# Side-chain replacements in a nanobody against PAI 1

The target is protease synthase and sporulation negative regulatory protein PAI 1.

Target sequence: MTEITLRAACVRDAREVAILHVAVWQQTYRDLAPENAFVTLDESYRFEKWNEKLSVPEADQLVLVAEKENRLVGIAAAGAPSEKAFGGRGEIKFLYIDPDFKRQGIGRHLLRNLATHLRDRQYPGVALSVVEGNRAATAFYEALGAEIIGRYVDPGPIWRSQNIVMAWDDFGVLIQ

Starting nanobody, numbered sequentially: EVQLVESGGGLVQAGGSLRLSCVASGITSSFRDAAWYRQPPGNERDWVATIFKGYIDYADSVKGRFTVSRDNAKNTLYLQMNSLEPEDTATYYCWDEAFRIWGQGTLVTVSS

Computed backbone of the complex, before any changes:
């Protein structure tokens, strides 16, 4: 039985993470995002952004990768909140799972580790944003006990999406 | 730590000019993808201008009067505001896409 392992991301992961990010993003937002976003937010763009993010950590940043057989199958990140709509809660910035590896508990495993990190940094709770209309993600987080607490418009620049803010104020729900 | 600090706001007469600065720290490559927003008193945050990979775009209400520029050597994004009108009164915020962070804001008040 091949195990899934979690580890901190490093700068050398940027290319492989960008490939995963594009693949998951395009599948998730095919019917939601404007056409120009798919052309503009490509692998080269994502590589540049991941390279920057992994080189210069933000406040309280943790970036985790999930691996199976030396293949990246998931990426997740947490850190300080980027929007007032999060109400000072620690933010889950990304949670992307390779479609071929969904329904194997990888997403929940990553969330548990990120939530533990945010609790240890003494945030009052956990929050994240979901693009309005992403019903699969909304259902996933609701099944884990998240509640909708607000909305905001993403600052872009390419896609100023309508976002729903989902949150947990009891870390125990995520960490167990 | 990555931080953005806006400055250059203040009180100015209608028809006047101001230049806002947004200085980044903790970033070695800054403001390739960035924006200016403003929040008028009692209102929602409005988009003002964007810079993205050499593409610069402006809200219709400021086009021709405002200019975005950057100085990568100084990790600084600028907003030059000319022909200011009372309707430009707002707190101005810069935003960096790479780190998805906002500055604290700088208040601009335009009197008639």

All structures and binding outcomes here are computed predictions rather than measurements.

## 1. R32I, E97N and R100G

For this mutant, the predicted outcome is a large loss of affinity. Binder R32, E97 and R100 originally form salt bridges with target E52, K49 and D154, respectively. No reliable pose emerges without these charges, which suggests that they matter collectively. The starting design is kept.

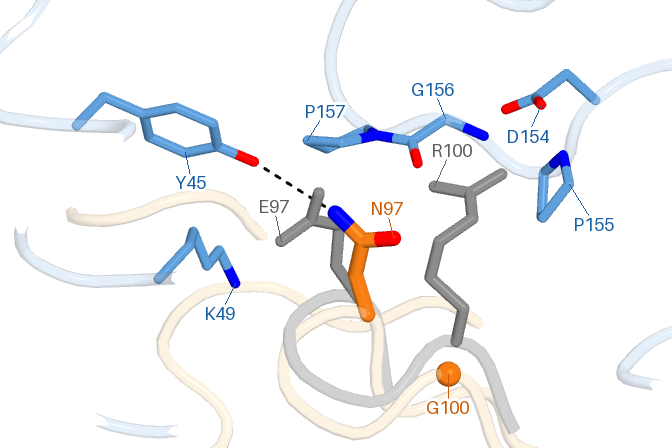
E97N and R100G near target Y45, K49 and D154, with old side chains gray, new ones orange and target residues blue. The close-ups each come from a single predicted structure, whose polar contacts are dashed; a bond that most other predictions lack is treated as absent in the text.

## 2. D33Y

If D33Y is engineered into the binder, the target is predicted to find it a looser partner. D33 in CDR1 pairs with target K49. Tyrosine is bulkier and cannot supply that charge, although the modelled complex is too uncertain to show which matters. D33 stays.

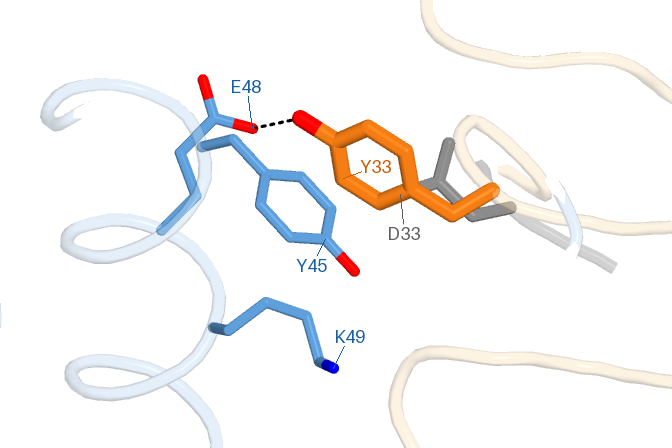
D33Y near target Y45, E48 and K49.

## 3. R100L

The R100L mutant looks, in prediction, like a worse binder than the best design so far. Leucine cannot reproduce the salt bridge from this CDR3 arginine to target D154, a plausible cause, and no dependable pose is found. R100 stays.

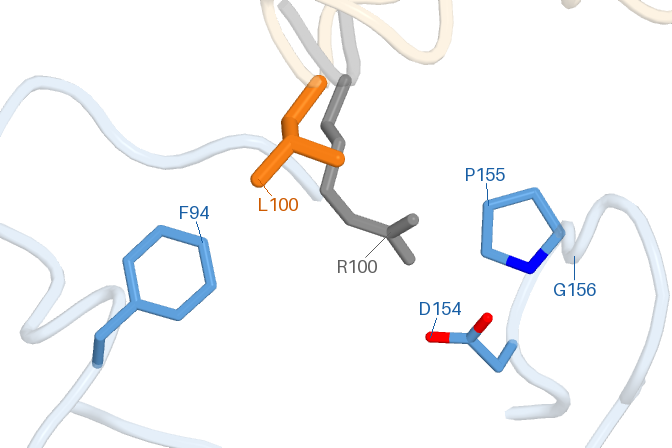
R100L near target D154, P155 and G156.

## 4. K53R

For K53R, the prediction is a gain of affinity. The CDR2 lysine only rests against target Y45. Arginine keeps that contact and adds salt bridges to target D42 and E48, probably because its broad guanidinium group can engage both acids. Binder R100 also gains a hydrogen bond to the target G156 backbone. K53R is carried forward.

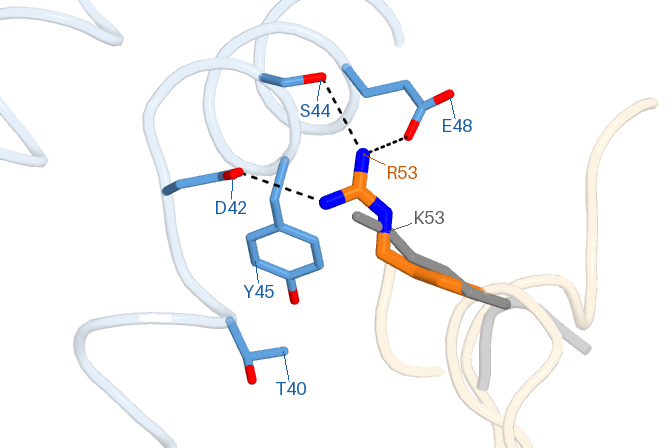
K53R near target D42, Y45 and E48.

## 5. R100L with R53 in place

With R100L introduced into the best design so far, the target is expected to find it a much looser partner. The bonds to target D154 and G156 disappear, and leucine merely grazes nearby residues, including target S82 and F94. A hydrophobic side chain appears ill suited to this polar site, and R100 is retained.

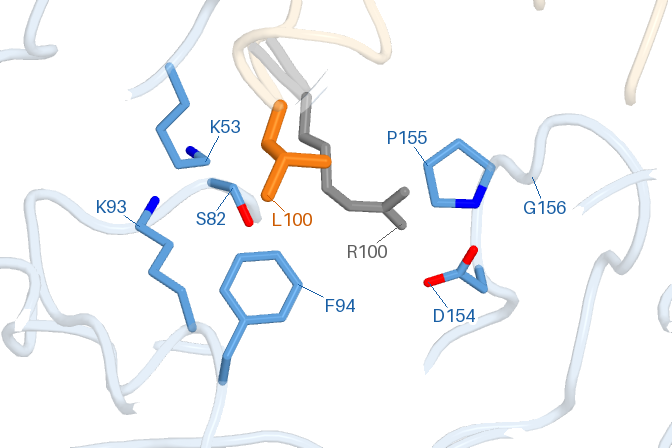
R100L near target S82, F94, D154 and G156.

## 6. F52V and E97D

This mutant is modelled as neither a better nor a worse binder than the best design so far. In CDR2, valine keeps the phenylalanine's contacts with target P157 and I158 but loses T40 and Y45. In CDR3, aspartate keeps the salt bridge to target K49, while binder D33 takes over the hydrogen bond to target Y45, perhaps compensating. Neither replacement is adopted.

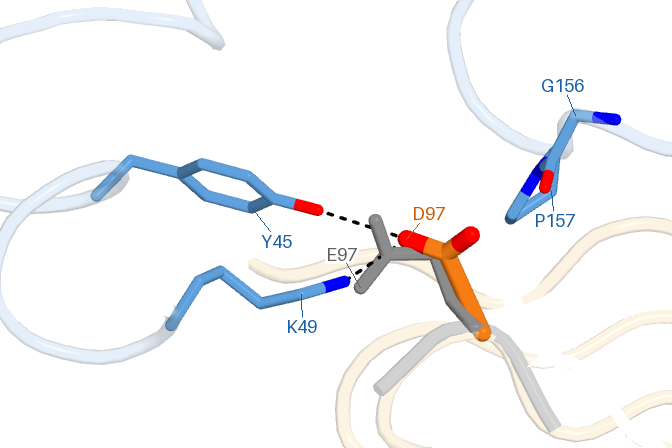
E97D near target Y45, K49 and P157.

## 7. I56L and A98R

For this pair, the predicted affinity is essentially unchanged. Binder position 56 has no lasting target contact with either side chain. A98 in CDR3 only brushes target E52, whereas arginine lies against it and forms a salt bridge. Losing the bonds from binder R45 to target E83 and binder R100 to target G156 may offset this. The pair is set aside.

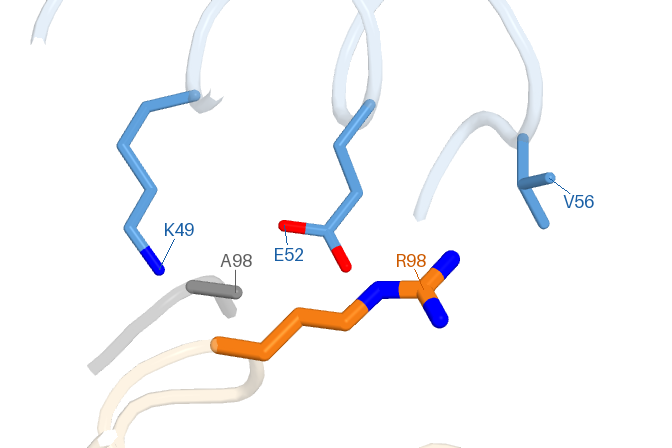
A98R near target K49, E52 and V56.

## 8. E97D and A98R

If these replacements are made together, the target is predicted to find the binder a tighter partner. The shorter D97 preserves the bonds to target Y45 and K49 and adds a backbone hydrogen bond with K49, while R98 again pairs with target E52. Complementing these opposite charges on one helix may explain the gain, though neither replacement is tested alone. Both are carried forward.

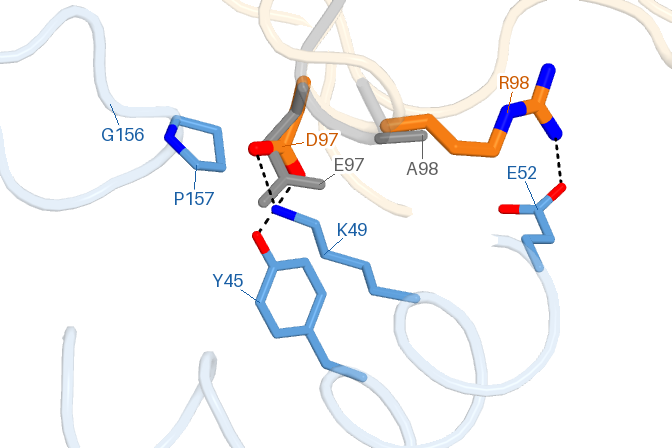
E97D and A98R near target Y45, K49 and E52.

## 9. F31T and A34M

This CDR1 mutant looks like a worse binder in the model than the best design so far. Neither original residue holds a steady target contact, nor does T31, and M34 only skims target P157. The harm may be indirect, as binder R53 loses its salt bridge to target D42 and binder W102 its hydrogen bond to target E83. Neither replacement is kept.

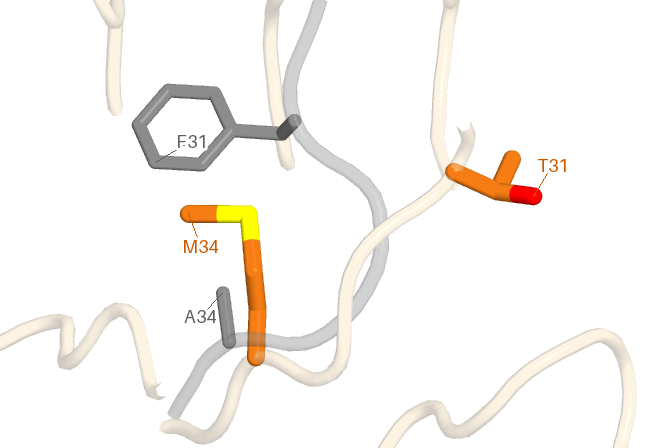
A34M and F31T, with no target residue close enough to be drawn.

## 10. F31T

For F31T alone, the computed outcome is a loss of affinity. Neither side chain engages the target consistently, and binder T50 even gains a hydrogen bond to the target P157 backbone. The contacts do not explain this result. F31 stays.

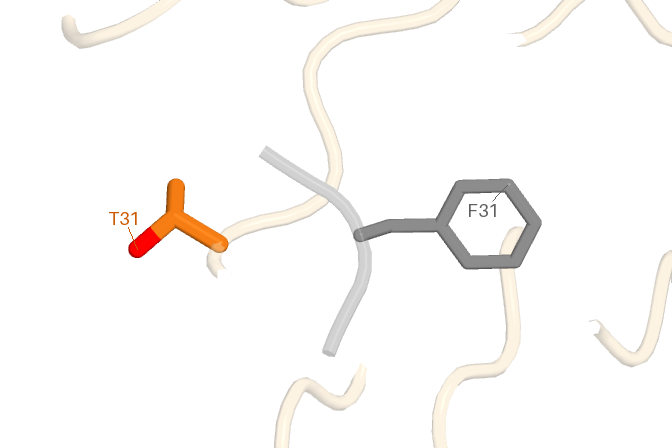
F31T, with the old binder laid onto the new pose and no target residue close enough to be drawn.

## 11. T50Y and D97E

With T50Y and D97E, the binder is predicted to become a much looser partner. In CDR2, tyrosine contacts target P157 as threonine does. Glutamate still bonds to target Y45 and K49 but gives up the backbone hydrogen bond and the P157 contact. The two larger side chains may crowd this region, though their effects cannot be separated. Both are discarded.

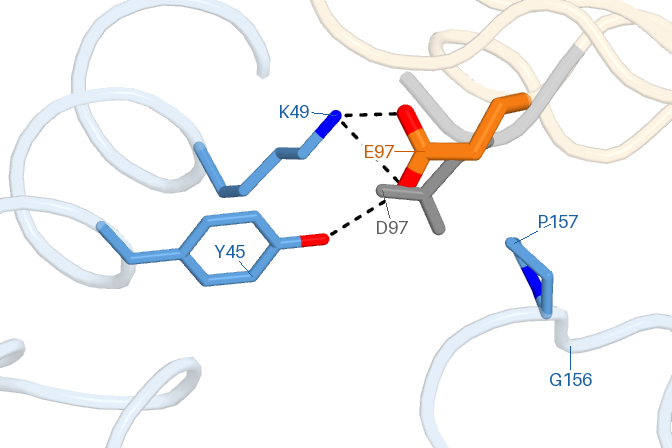
D97E near target Y45, K49 and P157.

## 12. T50G

The T50G mutant is modelled as a far worse binder than the best design so far. Glycine has no side chain to meet target P157, and binder D97 also loses contact with that proline. Added backbone flexibility may unsettle the surrounding surface. T50 stays.

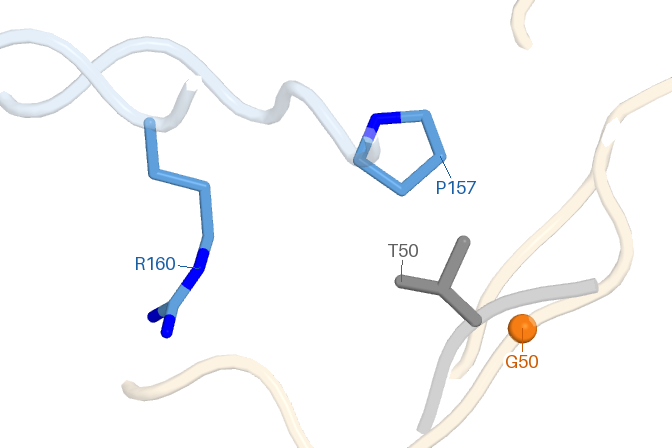
T50G near target P157 and R160.

## 13. W95Q

For W95Q, the prediction is a large loss of affinity. The tryptophan at the base of CDR3 lies against target P155, G156 and P157, a stretch well suited to a flat aromatic ring. The smaller, polar glutamine probably cannot replace that surface, and no reliable pose results. W95 stays.

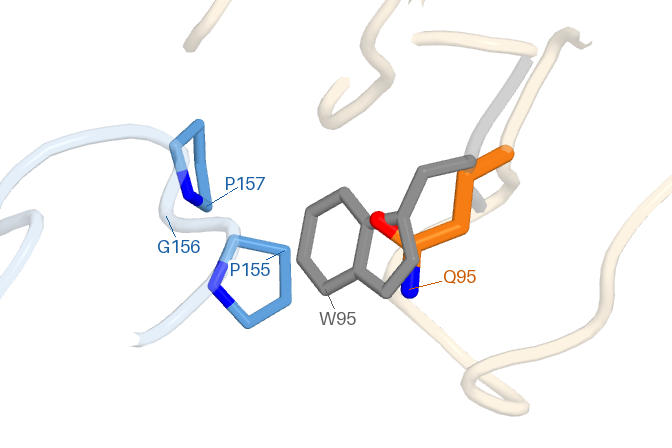
W95Q near target P155, G156 and P157.

## 14. T50L, R53D and R100K

If all three are introduced, the target is expected to find the binder a much looser partner. R53D puts an acid where arginine pairs with target D42, inviting repulsion, while the others alter side chains facing target P157 and D154. Without a trustworthy pose, the loss cannot be apportioned. None is adopted.

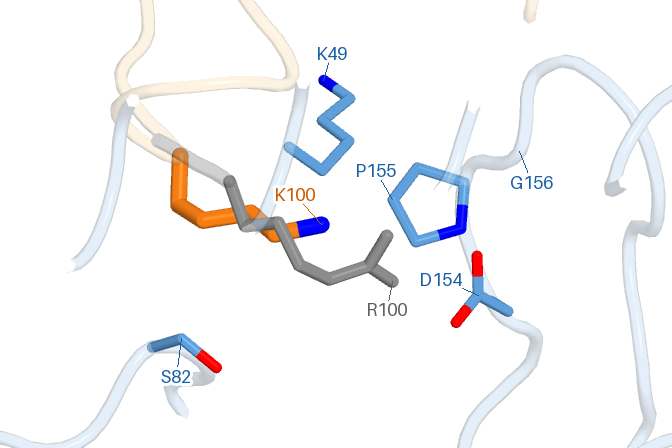
R100K near target D154, P155 and G156.

## 15. D97S and R100K

This mutant looks, by computation, like a far worse binder than the best design so far. Serine loses the aspartate's bonds to target Y45 and K49. Lysine, although still positive, rests on target S82 instead of bonding to D154 and G156. Binder W95 also loses contact with target G156 and P157, suggesting wider disruption. Both replacements are dropped.

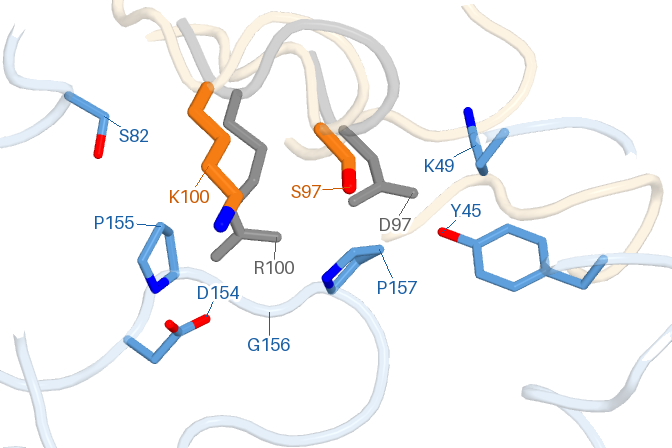
D97S and R100K near target Y45, K49, S82 and D154.

## 16. F31T, Y55V and F99H

For this combination, the predicted outcome is a gain of affinity. Position 31 remains out of steady contact, and V55 in CDR2 gives up the tyrosine's contact with target I158. In CDR3, F99 only grazes target E58, whereas histidine hydrogen-bonds to target E52. That bond could outweigh the lost packing, including that of binder T50 on target P157, but no mutant isolates it. All three are carried forward, although F31T is unfavorable alone.

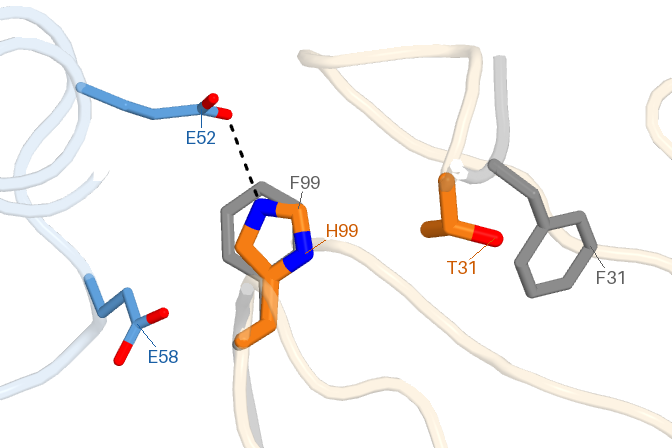
F99H and F31T, shown with target E52 and E58.

## 17. T50S and F52E

With T50S and F52E, the target is predicted to find the binder a much looser partner. T50 now only brushes target P157, while F52 nestles among target T40, Y45, P157 and I158. Placing a charge in that largely nonpolar patch is the likelier cause, though no credible pose is available to confirm it. Neither replacement is kept.

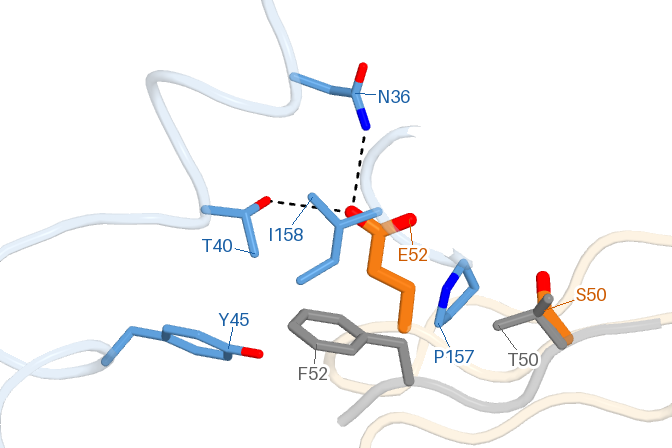
F52E and T50S near target T40, Y45, P157 and I158.

## 18. F52M, R98M and R100K

This mutant is modelled as a far worse binder than the best design so far. M52 keeps most of the phenylalanine's contacts but loses target T40. M98 touches target K49 and E52 without forming a salt bridge, and K100 again fails to bond with target D154 and G156. The lost polar interactions probably contribute. All three are discarded.

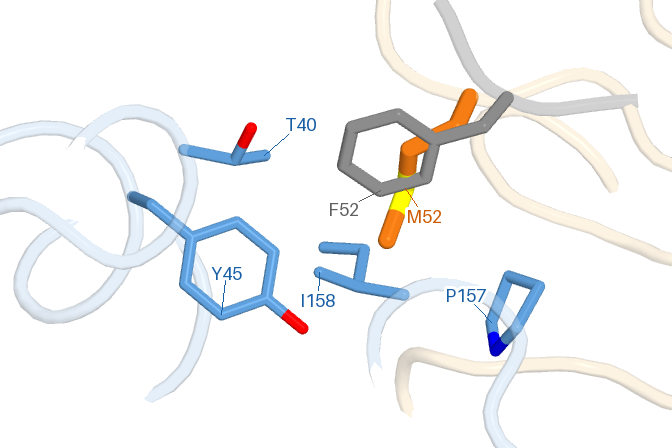
F52M near target T40, Y45, P157 and I158.

## What the predictions favor

The best design overall is mutant 16, which carries F31T, K53R, Y55V, E97D, A98R and F99H and is predicted to bind far better than the starting nanobody.

Final sequence: EVQLVESGGGLVQAGGSLRLSCVASGITSSTRDAAWYRQPPGNERDWVATIFRGVIDYADSVKGRFTVSRDNAKNTLYLQMNSLEPEDTATYYCWDDRHRIWGQGTLVTVSS

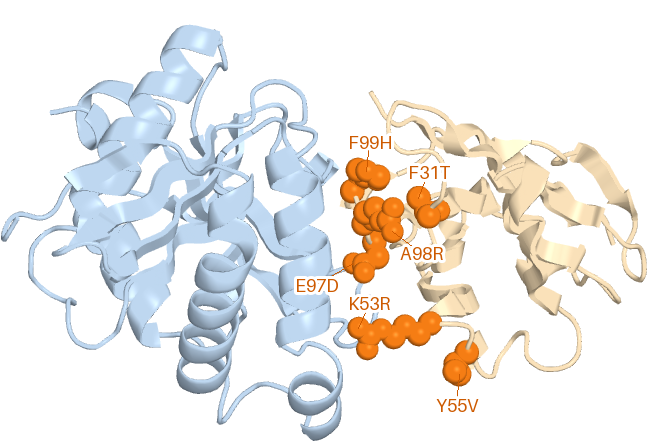
The final complex, with the target pale blue, the binder pale orange and the changed side chains as orange spheres.

The predictions favor aromatic packing against the target's P155–I158 loop, surrounded by matched charges. Binder W95 and F52 cover this loop, with framework Y37 and W102 on target P155 and W47 on target R160. Valine at 52 is tolerated alongside E97D.

Along the target helix, the preferred arrangement is an acid at binder 97 for target Y45 and K49, with aspartate in the best design. Binder R98, H99 and T28 engage target E52, and binder R32 pairs with target E48. Arginine is favored at 100 for target D154 and G156, while framework R45 and W102 hold target E83. Arginine also improves on lysine at 53, although its salt bridges do not persist in the final model.

The models disfavor leucine at binder 100, glutamine at 95, glycine at 50 and tyrosine at 33. Lysine at 100, acids at 52 or 53 and neutral residues at 97 also appear best avoided, though each is tested only alongside other replacements.